Side-chain substitutions in a nanobody against D-dopachrome decarboxylase

The target is D-dopachrome decarboxylase from Branchiostoma: MPLAHIKTNLSPDQFSDDFMKETSQMIAELLEKEEWRVTVHVDAGQRMLRAGSFEPYIQFEIAAIKSFDDEADKEKYSKAFFDYLSEKLPVKYDRIVVIFHRLASEDVGIKGTLNSILVKK

The starting nanobody, numbered sequentially along its chain: EVQLVESGGGQVETGGSLRLSCQASGSTSSIRLMAWFRQRPGKEREFVATIAMSDGRTTYGSSVKGRFTISRDNAKSTVYLQMNSLKPEDTAVYYCYAQGKWDESWGQGTQVTVSS

Predicted structure:
């Protein structure tokens, strides 16, 4: 259940439907998850100040079950996300922050119950 | 260490067309994205179009979508902006932009003036 949230001062026009779909596929491949489990949410056009500058900035937050337990995996994922974002959007590498959120299966509600309950059946 | 040279700006009447070119030189293999920005009189510099070097994906500002097309040549060192159905509000200095991993480069800009 990867949940991705892009928060940025970049224009909403930078985030086409094709970008959304490509990002969903990239996350699915990188985390080795089925794409139908991926959510991409973009908050563009936000007022953001990073390191005293209003220049382009991206805060990329991603939450997942079991994907973020290992520091070495997160370092690999961080590099992949930095490369992807700076290759697709007009934002410099040092103007990106990636935040990983570890989700416990019992903390995710889905289908009117908990993910932890569903996977045991 | 990437230098950008723009050309193709000028004066044109409403409804007309122009094609801008931007040739990159220097460390061009480091370029990840190229774009056009513009600065209209009294306004902040704004996004016009981008093209990603990895897969050729393009994006457009809402005010130009359907009228402008960004493209690149096979060598990937030159990008173009085809500007059709031009309006007076398209009058601006147009800037070529190139972005690498840690750095960015801007062209000096080329003036586009659209007369009534």
């Amino acid at each position: 259940m990867p949940l991705a949230h892009i928060k940025t001062n970049l224009s909403p026009d930078q985030f086409s439907d094709d970008f959304m779909k490509e990002t969903s596929q990239m996350i699915a491949e990188l985390l080795e998850k089925e794409e139908w489990r991926v959510t991409v949410h973009v908050d563009a056009g936000q007022r953001m100040l990073r390191a005293g500058s209003f220049e382009p900035y991206i805060q990329f937050e991603i939450a997942a079950i079991k994907s973020f337990d290992d520091e070495a995996d997160k370092e690999k994922y961080s590099k992949a996300f930095f490369d992807y974002l700076s290759e697709k959007l007009p934002v410099k590498y040092d103007r990106i922050v990636v935040i990983f959120h570890r989700l416990a299966s019992e903390d995710v509600g889905i289908k009117g119950t908990l993910n932890s309950i569903l996977v045991k059946k | 260490e990437v230098q950008l040279v723009e050309s193709g700006g000028g004066q044109v009447e409403t409804g007309g067309s122009l094609r801008l070119s931007c040739q990159a030189s220097g460390s061009t293999s480091s370029i990840r994205l190229m774009a056009w920005f513009r600065q209209r009189p009294g306004k902040e510099r704004e996004f016009v179009a981008t093209i990603a070097m990895s897969d050729g994906r393009t994006t457009y500002g809402s005010s130009v979508k359907g009228r402008f097309t960004i493209s690149r040549d096979n060598a990937k060192s030159t990008v173009y902006l085809q500007m059709n159905s031009l309006k007076p509000e398209d009058t601006a200095v147009y800037y070529c932009y190139a972005q690498g991993k840690w750095d960015e480069s801007w062209g000096q800009g080329t003036q586009v003036t659209v007369s009534s």

Every structure and binding outcome here is a computed prediction, with no experiment behind it.

1. We begin with Asp55Ser and Trp102Leu. The binder's Asp55, in CDR2, forms a salt bridge with target Lys88, close to the like charge of target Glu22. Its Trp102, in CDR3, lies against target Tyr93 and Asp94. The pair is predicted to be harmful, so the starting design remains our baseline. Ser55 only grazes target Glu87, Leu102 keeps just Asp94, and binder Arg32 slips off Glu87. Losing either the salt bridge or the aromatic contact could be responsible.

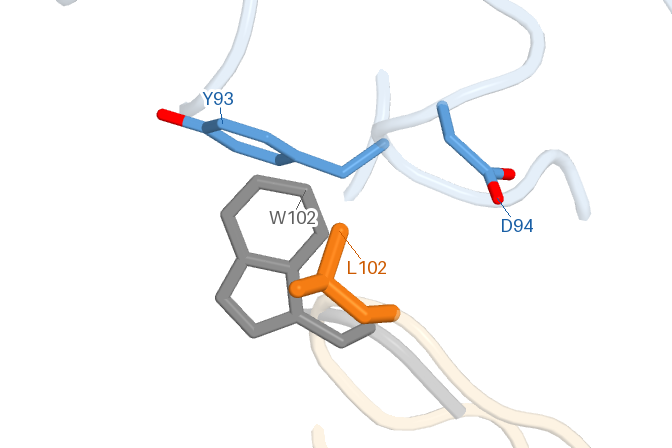
Trp102Leu beside target Tyr93 and Asp94, with the old side chain gray, the new one orange and target residues blue. In every panel, a dashed line is a polar contact in that particular model; the text follows the consensus of the predictions, so the two can differ.

2. Next come Lys101Ala and Glu104Ser, both in CDR3. Lys101 rests on target Tyr93, and their backbones share a hydrogen bond, while Glu104 leans on target Lys92. This mutant is expected to enhance affinity and becomes the baseline. Ala101 keeps both interactions with Tyr93, which suggests the long lysine is dispensable. Ser104 hardly reaches Lys92, but binder Gln99 now meets it, so the shorter side chains may let the loop settle better.

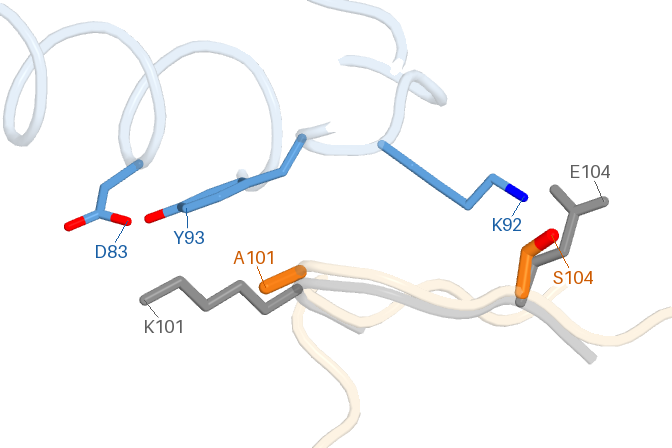
Lys101Ala and Glu104Ser with target Asp83, Lys92 and Tyr93.

3. Staying in CDR3, consider Gln99Ile with Asp103Glu. Gln99 hydrogen-bonds to the target backbone at Ser86, Leu89 and Val91 and sits against Pro90, Val91 and Lys92, while Asp103 just brushes that lysine. The change is predicted to be very harmful, and we drop it. Ile99 keeps the packing, but its side chain cannot form hydrogen bonds, probably the main cost, since Glu103 still only brushes Lys92. Elsewhere, binder Ser54 gains a hydrogen bond to target Glu87, but binder Leu33, Phe37 and Arg57 each lose packing.

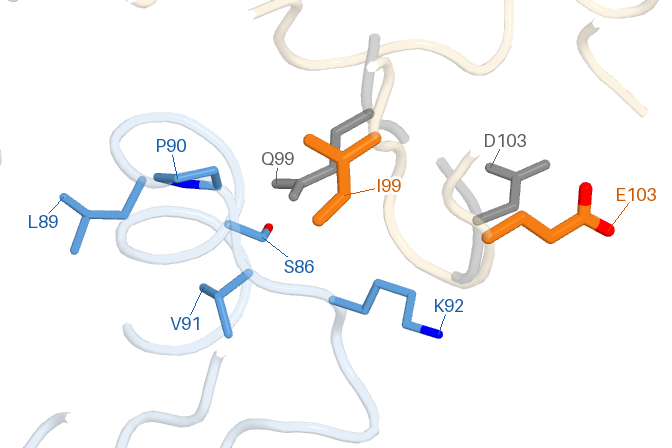
Gln99Ile and Asp103Glu with target Ser86 and Leu89 through Lys92.

4. Now Asp55Ser is paired with Ser104Gly. Asp55 bridges to target Lys88, and Ser104 lightly touches target Lys92. Affinity is expected to fall sharply, so the baseline stands. The mutant has no reliable modelled placement on the target. A more flexible CDR3 may compound the missing salt bridge, but we have no contacts to check that against.

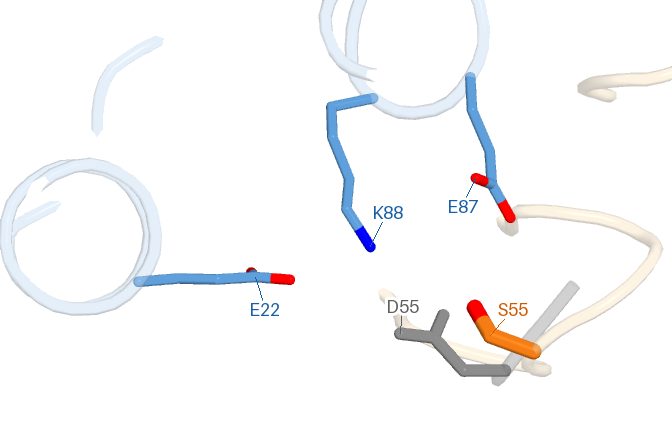
Asp55Ser with target Glu22, Glu87 and Lys88.

5. This mutant combines Arg57His in CDR2 with Gln99Tyr. Arg57 lies against target Glu22 and forms a salt bridge with it, near the like charge of target Lys88. Gln99 holds the target backbone. The combination is predicted to be severely harmful and is set aside. No convincing complex emerges. Histidine may be too short to replace arginine, and tyrosine too bulky to bond where glutamine does.

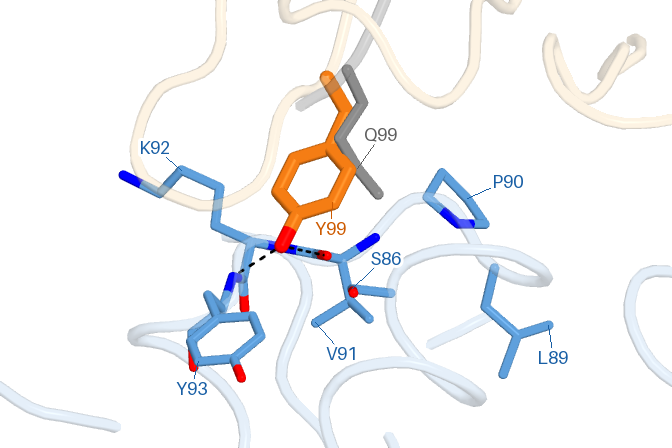
Gln99Tyr with target Ser86 and Leu89 through Tyr93.

6. What about Ser54Thr and Arg57Glu, both in CDR2? Ser54 skims target Glu87, and Arg57 pairs with target Glu22. Together they are expected to reduce affinity greatly, and neither is kept. The binding geometry is uncertain. Glu57 would plausibly repel Glu22, which already has binder Asp55 nearby, though the threonine may contribute too.

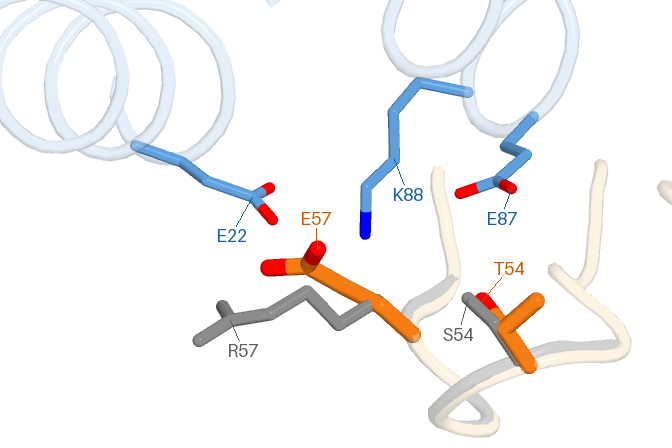
Arg57Glu and Ser54Thr overlaid on the baseline pose, with target Glu22, Glu87 and Lys88.

7. We turn to Arg32Glu in CDR1, along with Ser104Asn. Arg32 works along a target helix, with a salt bridge to Asp83, a hydrogen bond to Ser86 and packing against Glu87. Ser104 grazes target Lys92. This is predicted to be very harmful, leaving the baseline unchanged. The nanobody cannot be placed with confidence, and a likely reason is that Glu32 would bring negative charge to two target acids.

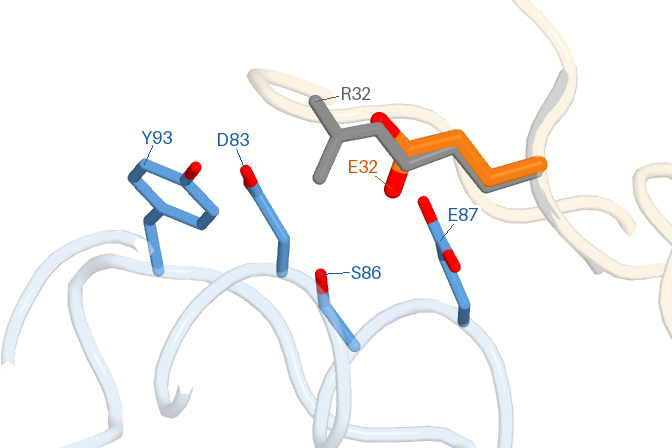
Arg32Glu overlaid on the baseline pose, with target Asp83, Ser86, Glu87 and Tyr93.

8. Take Arg32Leu with Trp102Arg. Arg32 engages target Asp83, Ser86 and Glu87, while Trp102 covers target Tyr93 and Asp94. A large loss of affinity is expected, and we keep the baseline. Leu32 retains only the packing against Glu87, and Arg102 scarcely meets Tyr93, forming no salt bridge with Asp94. Binder Gln99 and Ala101 also lose their packing against target Lys92 and Tyr93, respectively. Both loops seem to loosen, so we cannot blame one substitution.

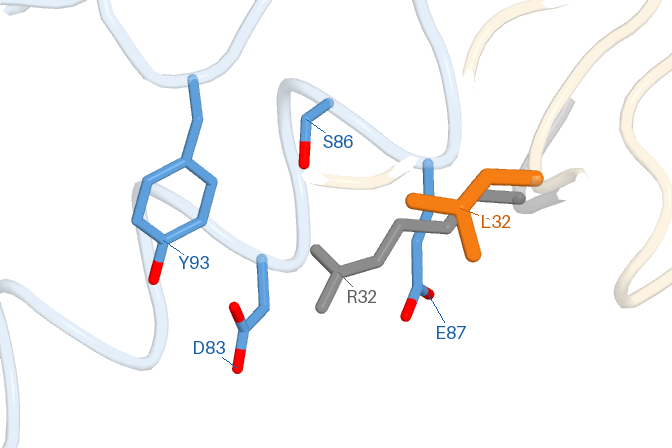
Arg32Leu with target Asp83, Ser86, Glu87 and Tyr93.

9. Gly100Met and Ala101Val change two CDR3 neighbours. Gly100 has a glancing contact with target Lys92, and Ala101 sits on target Tyr93, bonded backbone to backbone. The mutant is predicted to be strongly harmful and is discarded. Val101 keeps both interactions, and Met100 finds no stable partner on the target. The contacts don't explain a loss this large, though strain in the loop is possible.

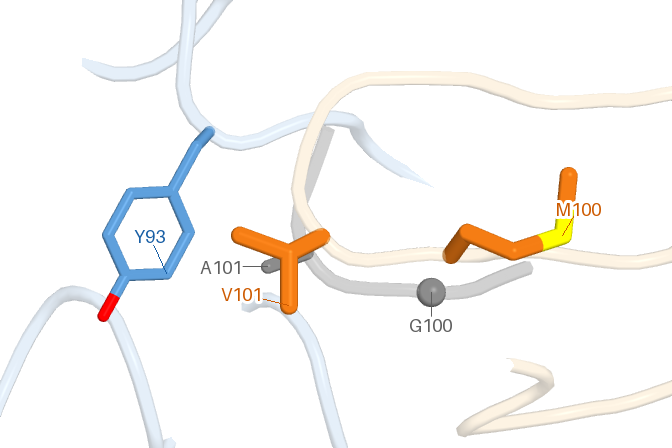
Ala101Val and Gly100Met with target Tyr93.

10. Here we have Arg32Lys and Gln99Glu. Arg32 bonds to target Asp83 and Ser86, and Gln99 to the target backbone at Ser86, Leu89 and Val91. These substitutions are expected to reduce affinity steeply, so neither goes forward. There is no trustworthy pose to inspect. Lysine keeps the charge but lacks arginine's broad hydrogen-bonding head, and glutamate cannot donate to backbone carbonyls as glutamine can. Either difference could matter.

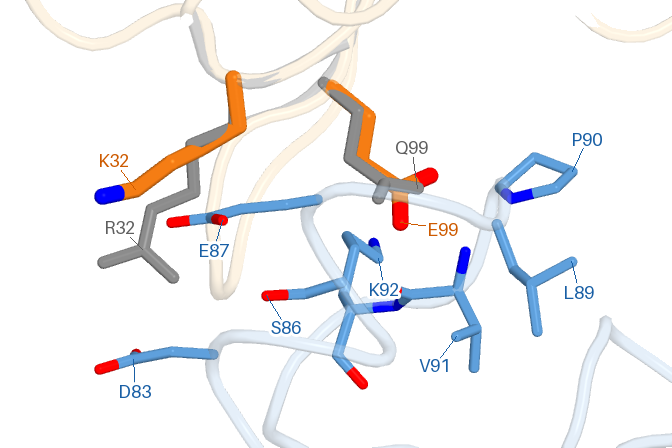
Gln99Glu and Arg32Lys overlaid on the baseline pose, with target Asp83, Ser86, Glu87 and Leu89 through Lys92.

11. Asp55Phe and Ala101Trp bring in two aromatic side chains. Asp55 pairs with target Lys88, and Ala101 lies against target Tyr93. The prediction is that this is very harmful, and the baseline holds. No dependable bound arrangement appears. Phenylalanine cannot make the salt bridge, and tryptophan may crowd the spot where the two backbones meet.

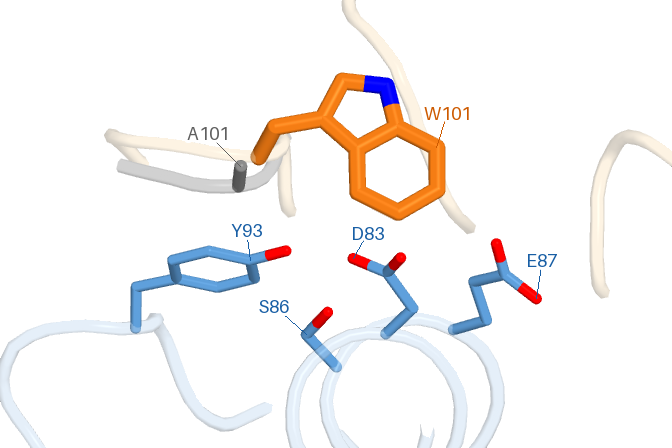
Ala101Trp overlaid on the baseline pose, with target Asp83, Ser86, Glu87 and Tyr93.

12. Now consider Ser30Glu in CDR1 with Gly100Thr. Ser30 has no lasting contact with the target, and Gly100 only skims target Lys92. The pair is predicted to be helpful, and both substitutions join the baseline. Neither new residue touches the target consistently, so the contacts leave this gain unexplained. An effect on loop shape is one possibility.

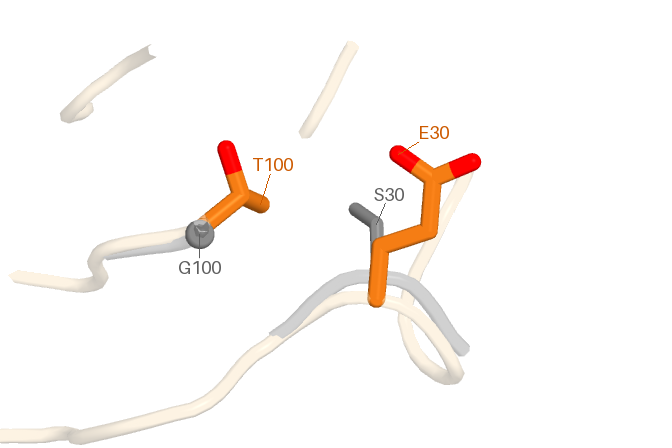
Gly100Thr and Ser30Glu, with no target residue near enough to draw.

13. The next mutant carries Met34Tyr in CDR1 and Arg57Met. Met34 makes no regular target contact, while Arg57 has its salt bridge to target Glu22 and sits near target Lys88. Affinity is expected to rise, and this becomes our baseline. Tyr34 also lacks a steady contact, but Met57 nestles against target Asp18, Phe19, Glu22 and Lys88. A flexible, neutral chain probably gains enough from wider packing and reduced repulsion to outweigh the salt bridge, although Tyr34 could help indirectly.

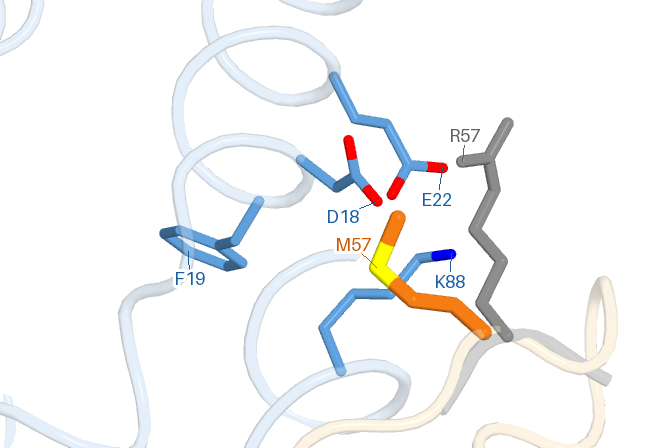
Arg57Met with target Asp18, Phe19, Glu22 and Lys88.

14. Asp55Tyr and Asp103Lys replace two binder acids. Asp55 still bridges to target Lys88, and Asp103 brushes target Lys92. This mutant is predicted to be highly harmful and is not kept. Tyr55 has no stable hold on the target, while Lys103 remains at the fringe of Lys92. The lost salt bridge is a likely cause, perhaps worsened by bringing two lysines together.

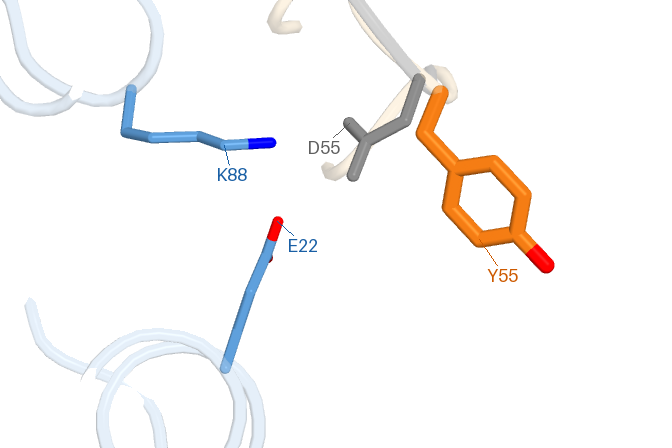
Asp55Tyr with target Glu22 and Lys88.

15. Then we have Arg32Pro with Ser54Arg. Arg32 spans target Asp83, Ser86 and Glu87, whereas Ser54 only just reaches target Glu87 and Lys88. The pair is expected to reduce affinity, so the baseline stays. Pro32 keeps only the packing against Glu87, and Arg54 forms a salt bridge with that same glutamate. The new bridge may partly repay the lost bonds, since the drop is smaller than in the other mutants that replace Arg32.

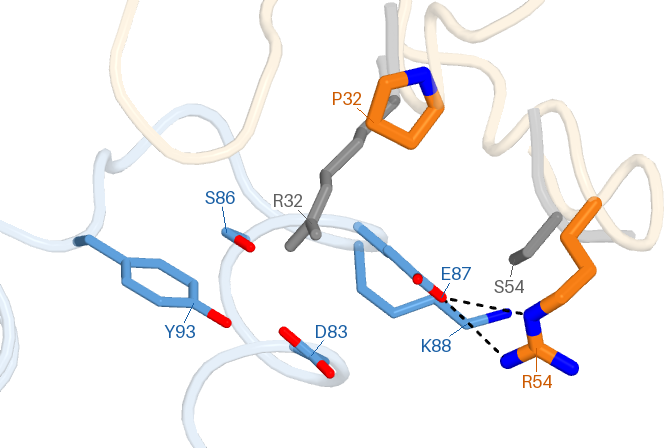
Arg32Pro and Ser54Arg with target Asp83, Ser86, Glu87, Lys88 and Tyr93.

16. Consider Arg32Ser with Asp55Asn. Arg32 and Asp55 form salt bridges with target Asp83 and Lys88, respectively. The substitutions are predicted to be very harmful, and we keep neither. Ser32 hydrogen-bonds to the backbone of target Ser86 and touches Glu87. Asn55 hydrogen-bonds to target Glu22 and Lys88, and binder Ser54 adds a bond to that lysine. These neutral bonds apparently cannot replace the two charge pairs.

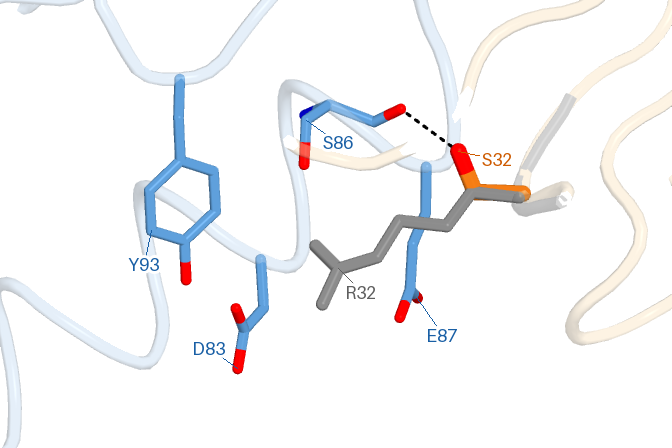
Arg32Ser with target Asp83, Ser86, Glu87 and Tyr93.

The best design overall is mutant 13, which carries Ser30Glu, Met34Tyr, Arg57Met, Gly100Thr, Lys101Ala and Glu104Ser. Together these are expected to enhance affinity greatly over the start.

Its sequence is: EVQLVESGGGQVETGGSLRLSCQASGSTSEIRLYAWFRQRPGKEREFVATIAMSDGMTTYGSSVKGRFTISRDNAKSTVYLQMNSLKPEDTAVYYCYAQTAWDSSWGQGTQVTVSS

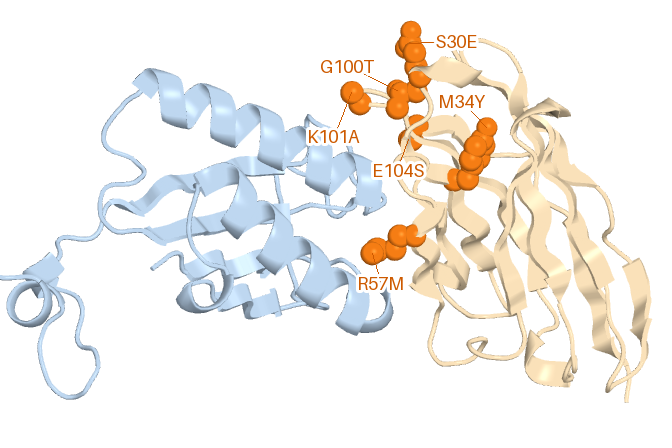
The whole final complex, with the target pale blue, the binder pale orange and side chains that differ from the start as orange spheres.

So what does this target want? Because substitutions come in pairs, the lessons for single positions are inferences. The predictions favor three polar anchors on the binder: Arg32 against target Asp83 and Ser86, Asp55 against target Lys88, and Gln99 bonded to the target backbone. They favor a flexible, nonpolar methionine at binder position 57, a small alanine at 101 where the backbone pairs with target Tyr93, and tryptophan at 102 over target Tyr93 and Asp94.

Other contacts are never varied, so their preferences are untested. Binder Leu33, Phe37 and Tyr97 gather around target Pro90, binder Phe47 lies on target Asp13 and Gln14, and binder Ser62 hydrogen-bonds to that aspartate.

On the binder, the predictions argue against acids at 32 or 57, bulky or branched side chains at 101, and giving up the tryptophan at 102. They also discourage replacing the three anchors, even with close relatives such as lysine for arginine, asparagine for aspartate or glutamate for glutamine.